The target was large ribosomal subunit protein mL53 from Chlamydomonadales.

Target sequence: MLKHLKRVFVQFTPGDPKAASARELLQRVSSDKAKKSNPGCVVAFKVQEAAASNAERAYVDLTFTDNDTRRVVTAELSVDDVSRIIQQKAGEMEMKGVMKEVGHDPWRIENRLPPSSSA

Starting minibinder sequence: SAKDRRYFRALQKQKNFIQVLAGQNLKTVAQVEKNLASLYMVQGLLAVIEQKMKAEGVSDPRVVRLLRKHQRDAKDLIAKNEVLLARVKAAQ

Folding the sequences together gives this model.
């Protein structure tokens, strides 16, 4: 889960059912297994005592190793939903690595689709 | 060969990503559009991999079959997500 992350920040309101996925995510990323998988990933949290909105009640700030940052409001999301959002970005970063692995191509595939295939 | 193994490993990594994209819980236009962008990236990378395999003479039937499977899966997922996009836009 943490392979492509450099920082995970979790904010949640304790005792709020809509903050359950944020609390579960915090437990997962704080586990010994998660720390061993990426010891350089900083995990931090803040307890929000009174929340006026879903955005204050439960969210996760993610910083990826390419310095992309994302805030995910988790009040209406399961922990699996949040995990899939993380996995999608991690997968995009992994695909850039696949490009290097197959040929150290300096071309920017994200700028253009390759030309039509011709022998 | 070492080339066959490199391309097989690369295609295995793409399999994992295709599975992640297939399993997304898509409810909004923005979510579907983001999933489609990732699928188009996968499709483009598969085309680059195919071109490089041809140029390097990679012809192991297992590697070629895996490439074709991923191309079909990405095409099918794109079609499904495009239909879903139209439905979600219509519901908004």
């Amino acid at each position: 889960m943490l392979k492509h992350l450099k920082r995970v920040f979790v904010q949640f309101t304790p005792g709020d059912p809509k903050a359950a996925s944020a609390r579960e995510l915090l437990q997962r990323v704080s586990s010994d297994k998660a720390k061993k998988s990426n010891p350089g990933c900083v995990v931090a949290f803040k307890v929000q005592e009174a929340a006026a909105s879903n955005a204050e009640r439960a969210y996760v700030d993610l910083t990826f190793t390419d310095n992309d940052t994302r805030r995910v409001v988790t009040a209406e999301l399961s922990v699996d939903d949040v995990s899939r959002i993380i996995q999608q970005k991690a997968g995009e970063m992994e695909m850039k690595g696949v490009m290097k692995e197959v040929g150290h191509d300096p071309w920017r595939i994200e700028n253009r689709l390759p030309p039509s295939s011709s022998a | 060969s070492a080339k066959d193994r490199r391309y097989f490993r690369a295609l295995q990594k793409q399999k994992n990503f295709i599975q992640v994209l297939a399993g997304q819980n898509l409810k909004t236009v923005a979510q579907v559009e983001k999933n489609l962008a990732s699928l188009y990236m996968v499709q483009g990378l598969l085309a680059v991999i195919e071109q490089k395999m041809k140029a390097e003479g990679v012809s192991d039937p297992r590697v070629v079959r895996l490439l074709r499977k991923h191309q079909r899966d990405a095409k099918d997922l794109i079609a499904k997500n495009e239909v879903l996009l139209a439905r979600v836009k219509a519901a908004q």

All structures and outcomes here were predicted by computer, and none was measured in an experiment.

The first mutant combined p.Phe17Ser and p.Ser38Tyr, and their predicted effect was to weaken binding relative to the parent, here the starting design. In the parent, Phe17 on binder helix 1 lay against target Gln88, Gly91, Glu92 and Met95, while Ser38 on helix 2 hydrogen-bonded to target Gln88 and Glu92. The mutant could not be placed reliably on the target. Losing the broad aromatic ring was a plausible cause, but the mutations were not separated, and neither was kept.

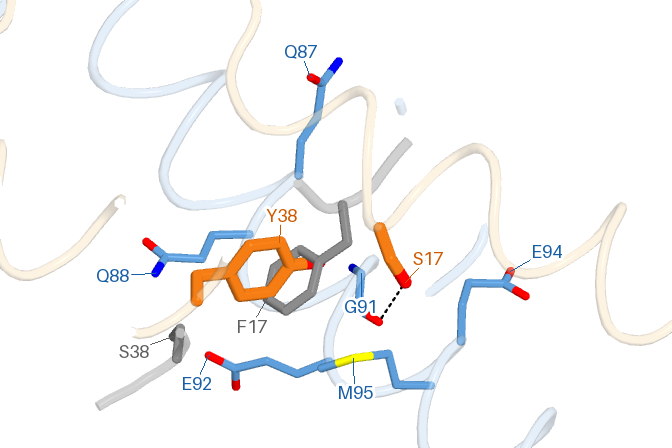
Binder mutations p.Phe17Ser and p.Ser38Tyr near target Gln88, Gly91, Glu92 and Met95, with old side chains in gray, new ones in orange and target residues in blue. Dashes in these pictures mark polar contacts in a single prediction; some don't hold up in repeat predictions, and the text doesn't count them.

The p.Lys13Gln mutant was predicted to engage the target less strongly than the parent did. Lys13, on binder helix 1, had rested against target Glu94 and Val98 and formed salt bridges with Glu94 and Glu101. Glutamine can form hydrogen bonds but has no positive charge, so it probably suited this acidic patch less well. No dependable model of the mutant complex emerged, and lysine stayed.

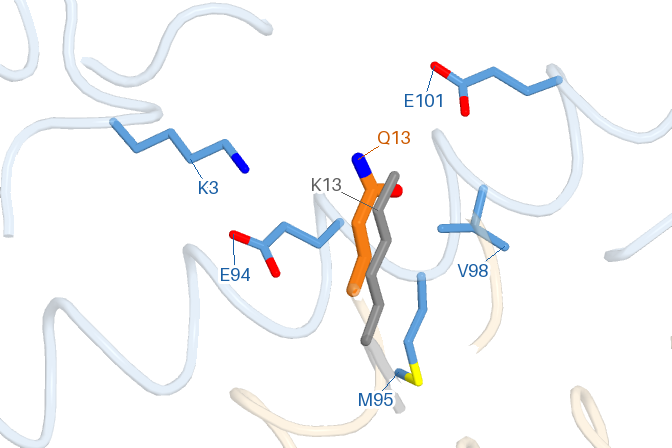
Binder mutation p.Lys13Gln beside target Glu94, Val98 and Glu101.

The mutant carrying p.Asn35Gln and p.Lys52His was computed to be a far worse binder than the parent. Both positions lay on binder helix 2, where Asn35 had only grazed target Gln88 and Lys52 had leaned on target Val102. Those modest contacts did not explain so large a loss, and the mutant's placement was too uncertain to interpret. Both mutations were dropped.

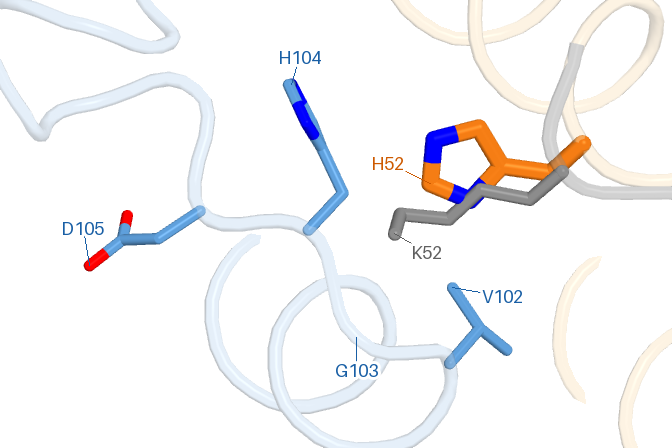
Binder mutation p.Lys52His with target Val102, Gly103, His104 and Asp105.

Judged against the parent, p.Ala10Met conferred improved predicted binding. Ala10, on binder helix 1, had scarcely reached target Val98 and Val102, whereas methionine packed against both and against Glu101. Its longer, flexible side chain probably filled space over the two nonpolar valines. The binder also shifted: its Arg6 gained a salt bridge to target Glu101 and its Val48 met target His104, while some contacts disappeared, including the hydrogen bond from binder Ser38 to target Glu92. This mutant became the parent.

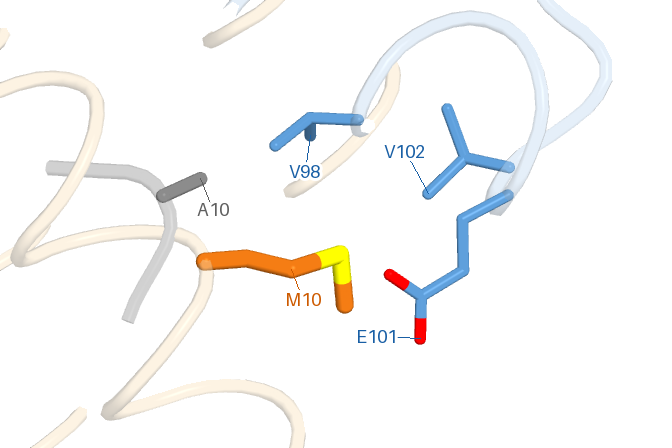
Binder mutation p.Ala10Met beside target Val98, Glu101 and Val102.

In the p.Gln14Arg mutant, modelled recognition of the target was poorer than in the parent. Gln14, on binder helix 1, had only brushed target Glu94, Met95 and Val98. Arginine made fuller contact with Met95, but the binder moved, gaining contacts with target Arg84 and Gln88 while its Arg6 lost its bonds to target Glu101 and its Met10 came off target Val98. The losses apparently outweighed the gains, and the parent was retained.

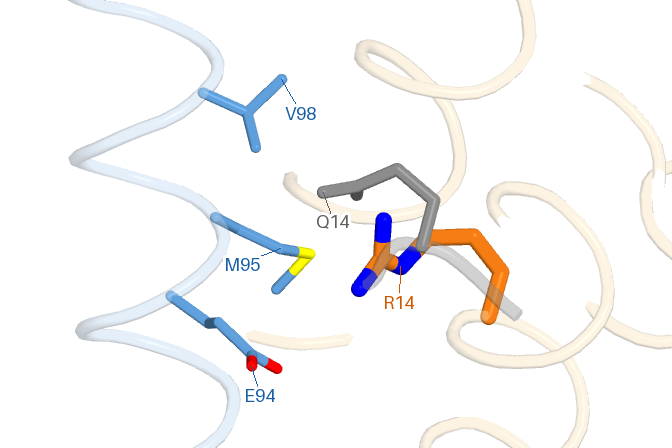
Binder mutation p.Gln14Arg with target Glu94, Met95 and Val98.

For p.Gln14Trp, the model expected binding to fall sharply. Like arginine, tryptophan settled against target Met95, and new contacts appeared elsewhere, including one between binder Met41 and target Trp107. However, binder Lys13 and Leu45 both lost their packing against target Val98. Both larger replacements for Gln14 had thus cost contact with that valine, suggesting that bulk here disturbed the neighbouring fit. Glutamine was kept.

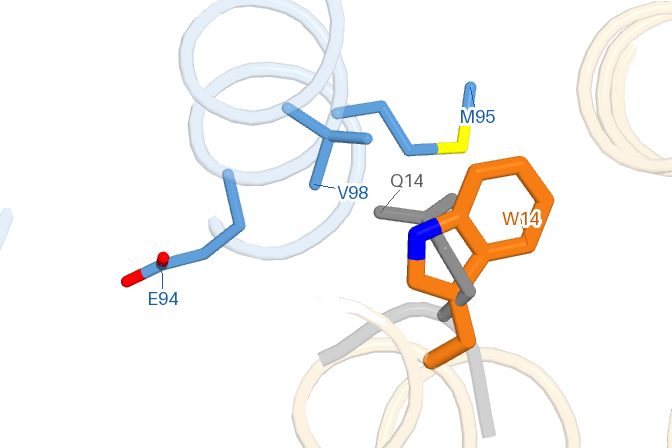
Binder mutation p.Gln14Trp with target Glu94, Met95 and Val98.

What p.Phe17Asn did to predicted binding was weaken it. The binder's phenylalanine had spanned target Gly91, Glu92 and Met95, but asparagine reached only Gly91. A glycine leaves a shallow hollow on a helix surface that a flat ring can cover well, and a short polar side chain was probably a poor substitute. The mutation was discarded.

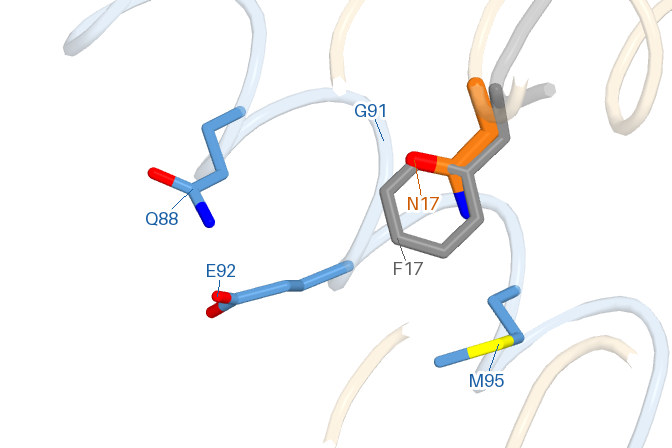
Binder mutation p.Phe17Asn near target Gln88, Gly91, Glu92 and Met95.

The p.Lys52Arg mutant engaged the target, in the model, about as strongly as the parent did. Arginine preserved the positive charge and the contact with target Val102, and added a hydrogen bond to that residue's backbone. The bond brought no evident benefit, perhaps because it merely replaced bonds to water. The parent remained unchanged.

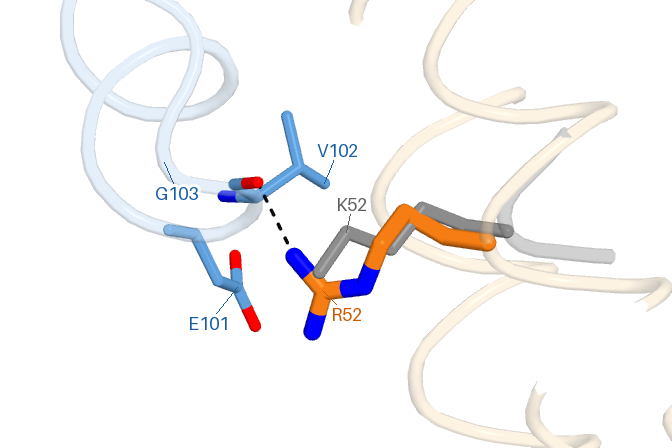
Binder mutation p.Lys52Arg beside target Glu101, Val102 and Gly103.

The mutant pairing p.Ser38Tyr with p.Val48Tyr was predicted to be a better binder than the parent. On binder helix 2, Ser38 had been only just touching target Gln88 and Glu92; tyrosine lay against both and hydrogen-bonded to Glu92. Binder Val48 had contacted target His104, whereas Tyr48 covered Val102, Gly103 and His104 and hydrogen-bonded to the Gly103 backbone. Binder Gln14 also regained its packing against target Met95. Each tyrosine offered a broad ring and a polar group, so either or both could have helped. Both entered the new parent, although p.Ser38Tyr had earlier belonged to a losing pair, which showed how little a double mutant says about either mutation alone.

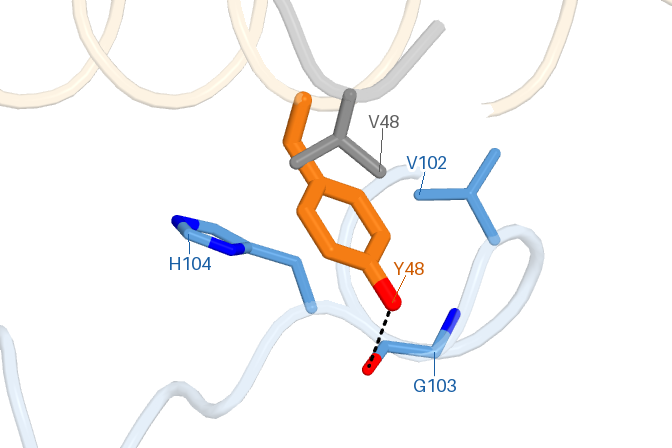
Binder mutation p.Val48Tyr with target Val102, Gly103 and His104.

Judged against this new parent, p.Gln14Arg conferred greatly diminished predicted binding. Binder Gln14 now sat against target Met95, and with arginine in its place the complex could not be modelled with confidence. The result agreed with the earlier suggestion that this position had little room for a larger side chain, and glutamine again stayed.

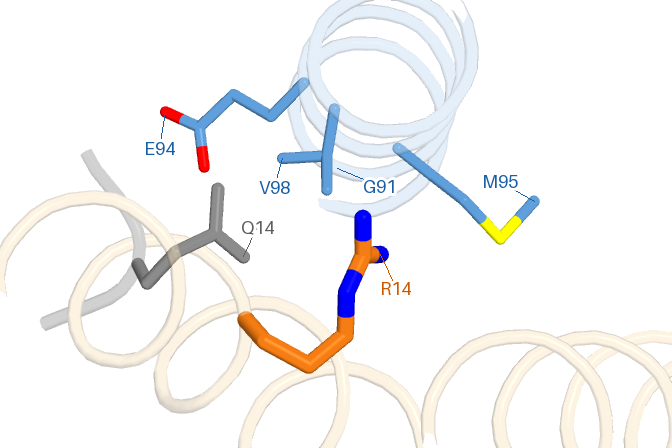
Binder mutation p.Gln14Arg near target Gly91, Glu94, Met95 and Val98.

With p.Leu21Thr and p.Gln24Glu together, computed recognition of the target was far poorer than in the parent. Leu21, on binder helix 1, had lightly touched target Gln88, and threonine made no consistent contact. Gln24, in the following loop, had rested on target Gln88 and hydrogen-bonded to the backbone of target Arg84; glutamate only skimmed Arg84, despite their opposite charges. Losing the amide's ability to donate a hydrogen bond may have mattered, though the blame could not be assigned to either mutation. Neither was carried forward.

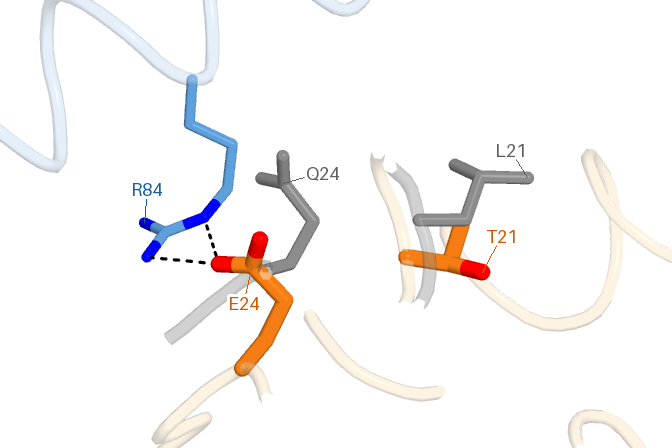
Binder mutations p.Gln24Glu and p.Leu21Thr with target Arg84, the old binder overlaid on the new pose.

For p.Tyr48Ile, binding was expected to fall. Isoleucine still touched target Val102 and His104 but lost both the packing and the hydrogen bond at Gly103. New contacts from binder Lys52 to target Val102 and from binder Leu45 to target Pro106 evidently did not compensate. This single mutation suggested that the tyrosine's reach and hydroxyl group were useful in their own right, and Tyr48 was retained.

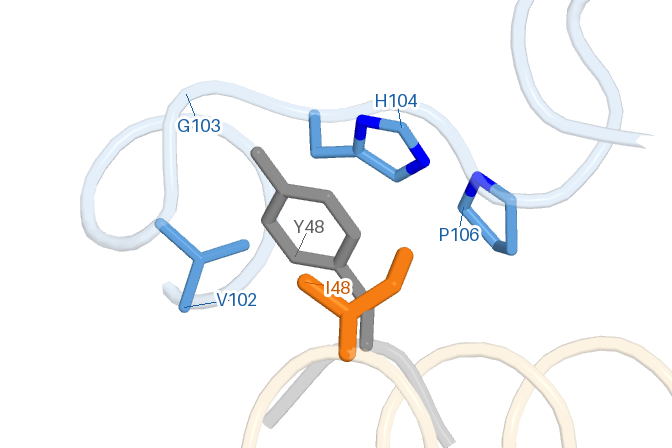
Binder mutation p.Tyr48Ile beside target Val102, Gly103, His104 and Pro106.

What p.Phe17Val did to modelled binding was weaken it greatly. Like asparagine, valine kept target Gly91 but lost Glu92 and Met95. Binder Gln14 also came off target Met95, and binder Gln24 lost its hydrogen bond to target Arg84. Since a polar and a nonpolar replacement had both fared badly, the ring's size and shape seemed to matter beyond hydrophobicity alone. Phenylalanine stayed.

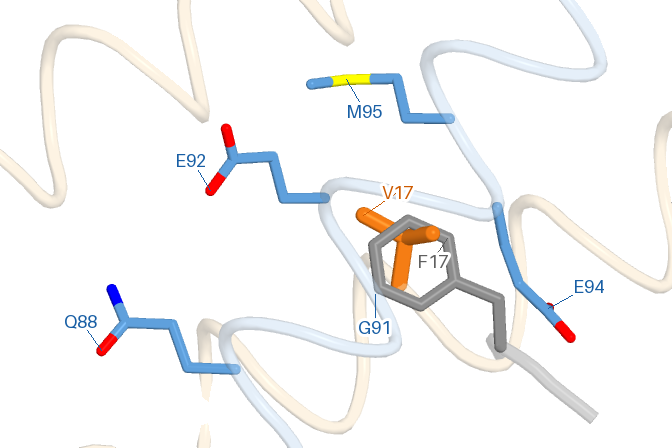
Binder mutation p.Phe17Val near target Gln88, Gly91, Glu92 and Met95.

The p.Met41Ile mutant was predicted to engage the target less strongly than the parent did. At this site on binder helix 2, either side chain contacted target Met95. The differences lay elsewhere: despite some gains, binder Gln24 lost its bond to target Arg84 and binder Tyr38 its packing against target Gln88. The shorter, branched isoleucine may have altered how the helices sat on the target, and it was not adopted.

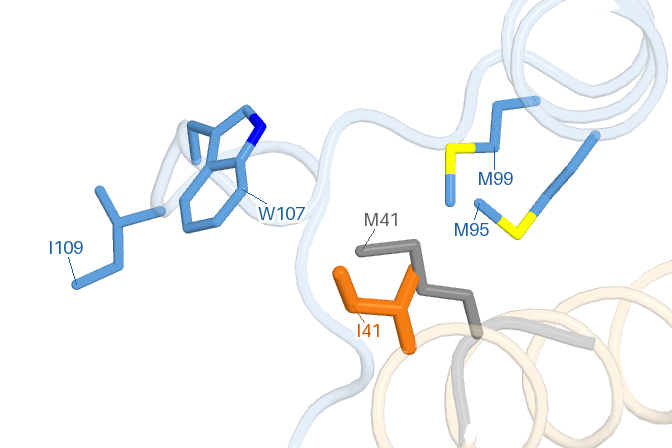
Binder mutation p.Met41Ile with target Met95, Met99, Trp107 and Ile109.

The p.Gln24Met mutant was computed to be a better binder than the parent. The binder's loop residue gave up its hydrogen bond to the backbone of target Arg84, but now lay across Arg84 and Ile85 as well as Gln88. Nearby, binder Val20 gained contact with target Gln88, and binder Asn25 with target Asp81. Considered alongside the earlier glutamate mutant, this suggested that the patch favored nonpolar packing against isoleucine and the carbon stems of its polar neighbours. This mutant became the parent.

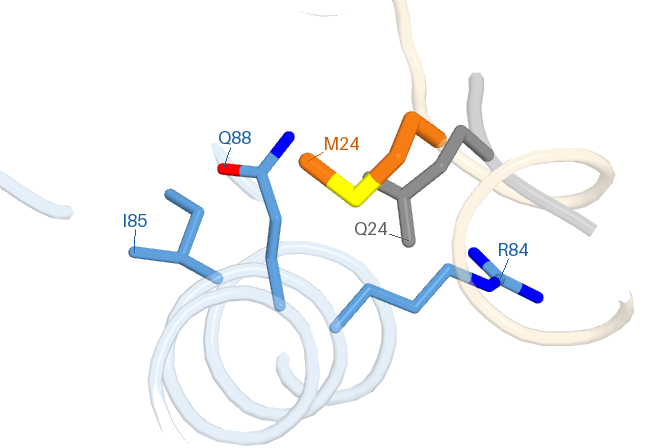
Binder mutation p.Gln24Met beside target Arg84, Ile85 and Gln88.

Judged against that parent, p.Arg9Pro conferred improved predicted binding. Arg9, on binder helix 1, had formed a salt bridge with target Glu101, whereas proline had no stable contact with the target. The contacts did not explain the gain, and proline usually disrupts a helix because it lacks a backbone amide hydrogen. The mutation was carried forward into the parent.

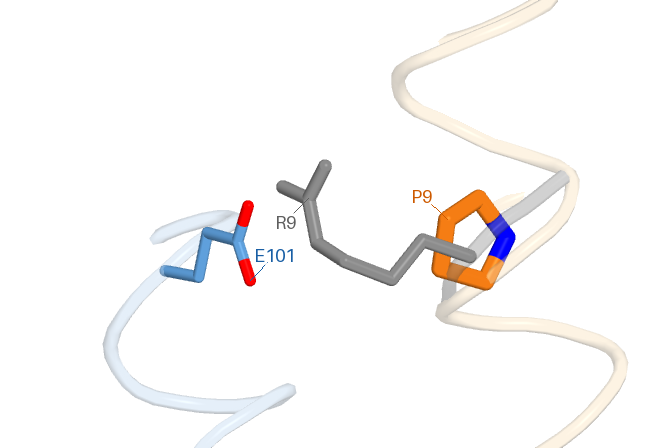
Binder mutation p.Arg9Pro with target Glu101.

In the mutant with p.Arg6Ala and p.Ile49Asn, predicted recognition of the target was poorer than in the parent. Arg6 on binder helix 1 had grazed target Glu101 and Val102, and Ile49 on helix 2 had grazed target Val98 and Val102. Neither replacement held a contact. Binder Met10 also lost target Glu101, binder Leu45 lost target His104, and binder Tyr48 lost its bond to target Gly103. One or both of these peripheral residues may therefore have supported their neighbours, and both were retained.

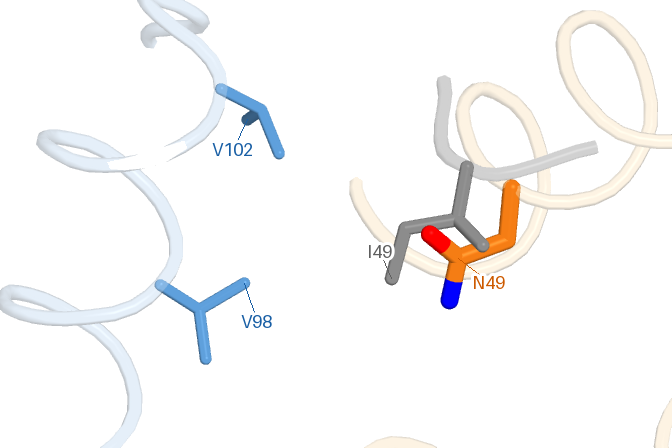
Binder mutation p.Ile49Asn near target Val98 and Val102.

The best design carried p.Arg9Pro, p.Ala10Met, p.Gln24Met, p.Ser38Tyr and p.Val48Tyr. It was predicted to bind far better than the starting design, and its interface was modelled with confidence.

Final binder sequence: SAKDRRYFPMLQKQKNFIQVLAGMNLKTVAQVEKNLAYLYMVQGLLAYIEQKMKAEGVSDPRVVRLLRKHQRDAKDLIAKNEVLLARVKAAQ

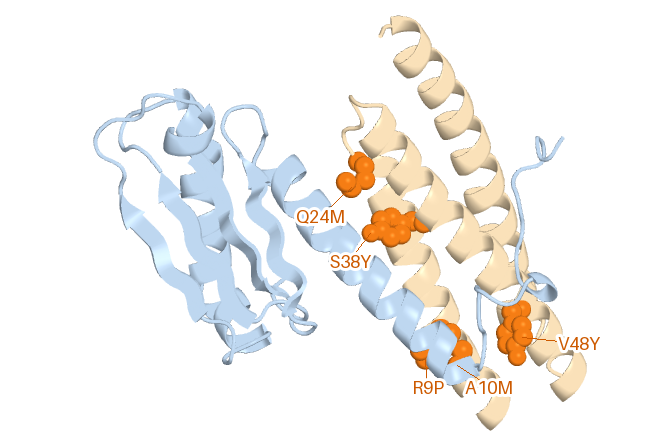
The whole final complex, with the target in pale blue, the binder in pale orange and the side chains that differ from the start as orange spheres.

Overall, the predictions favored a binder that covered the target's helical surface from Asp81 to Val102, and the loop just beyond, with aromatic and flexible nonpolar side chains. At the centre, they favored a large ring at binder position 17, over target Gly91, Glu92 and Met95. Methionine suited binder position 10 against target Val98 and Val102, position 24 against Arg84, Ile85 and Gln88, and position 41 against Met95 and Met99. Tyrosine at binder position 48 combined packing with a hydrogen bond to target Gly103. Binder Tyr38 did likewise at target Glu92, though its contribution was never isolated, and binder Leu45 covered target Val98, Met99 and His104 but was never varied. Lysine was preferred to glutamine at binder position 13, near the target's glutamates, while the advantage of proline at position 9 remained unexplained.

The predictions disfavored smaller residues at binder position 17, bulkier replacements for Gln14, and isoleucine at positions 41 or 48. An added hydrogen bond or a nearby opposite charge did not guarantee a gain. The more dependable route to better predicted binding was a side chain that covered more of the target while leaving its neighbours' packing largely intact, especially around target Val98.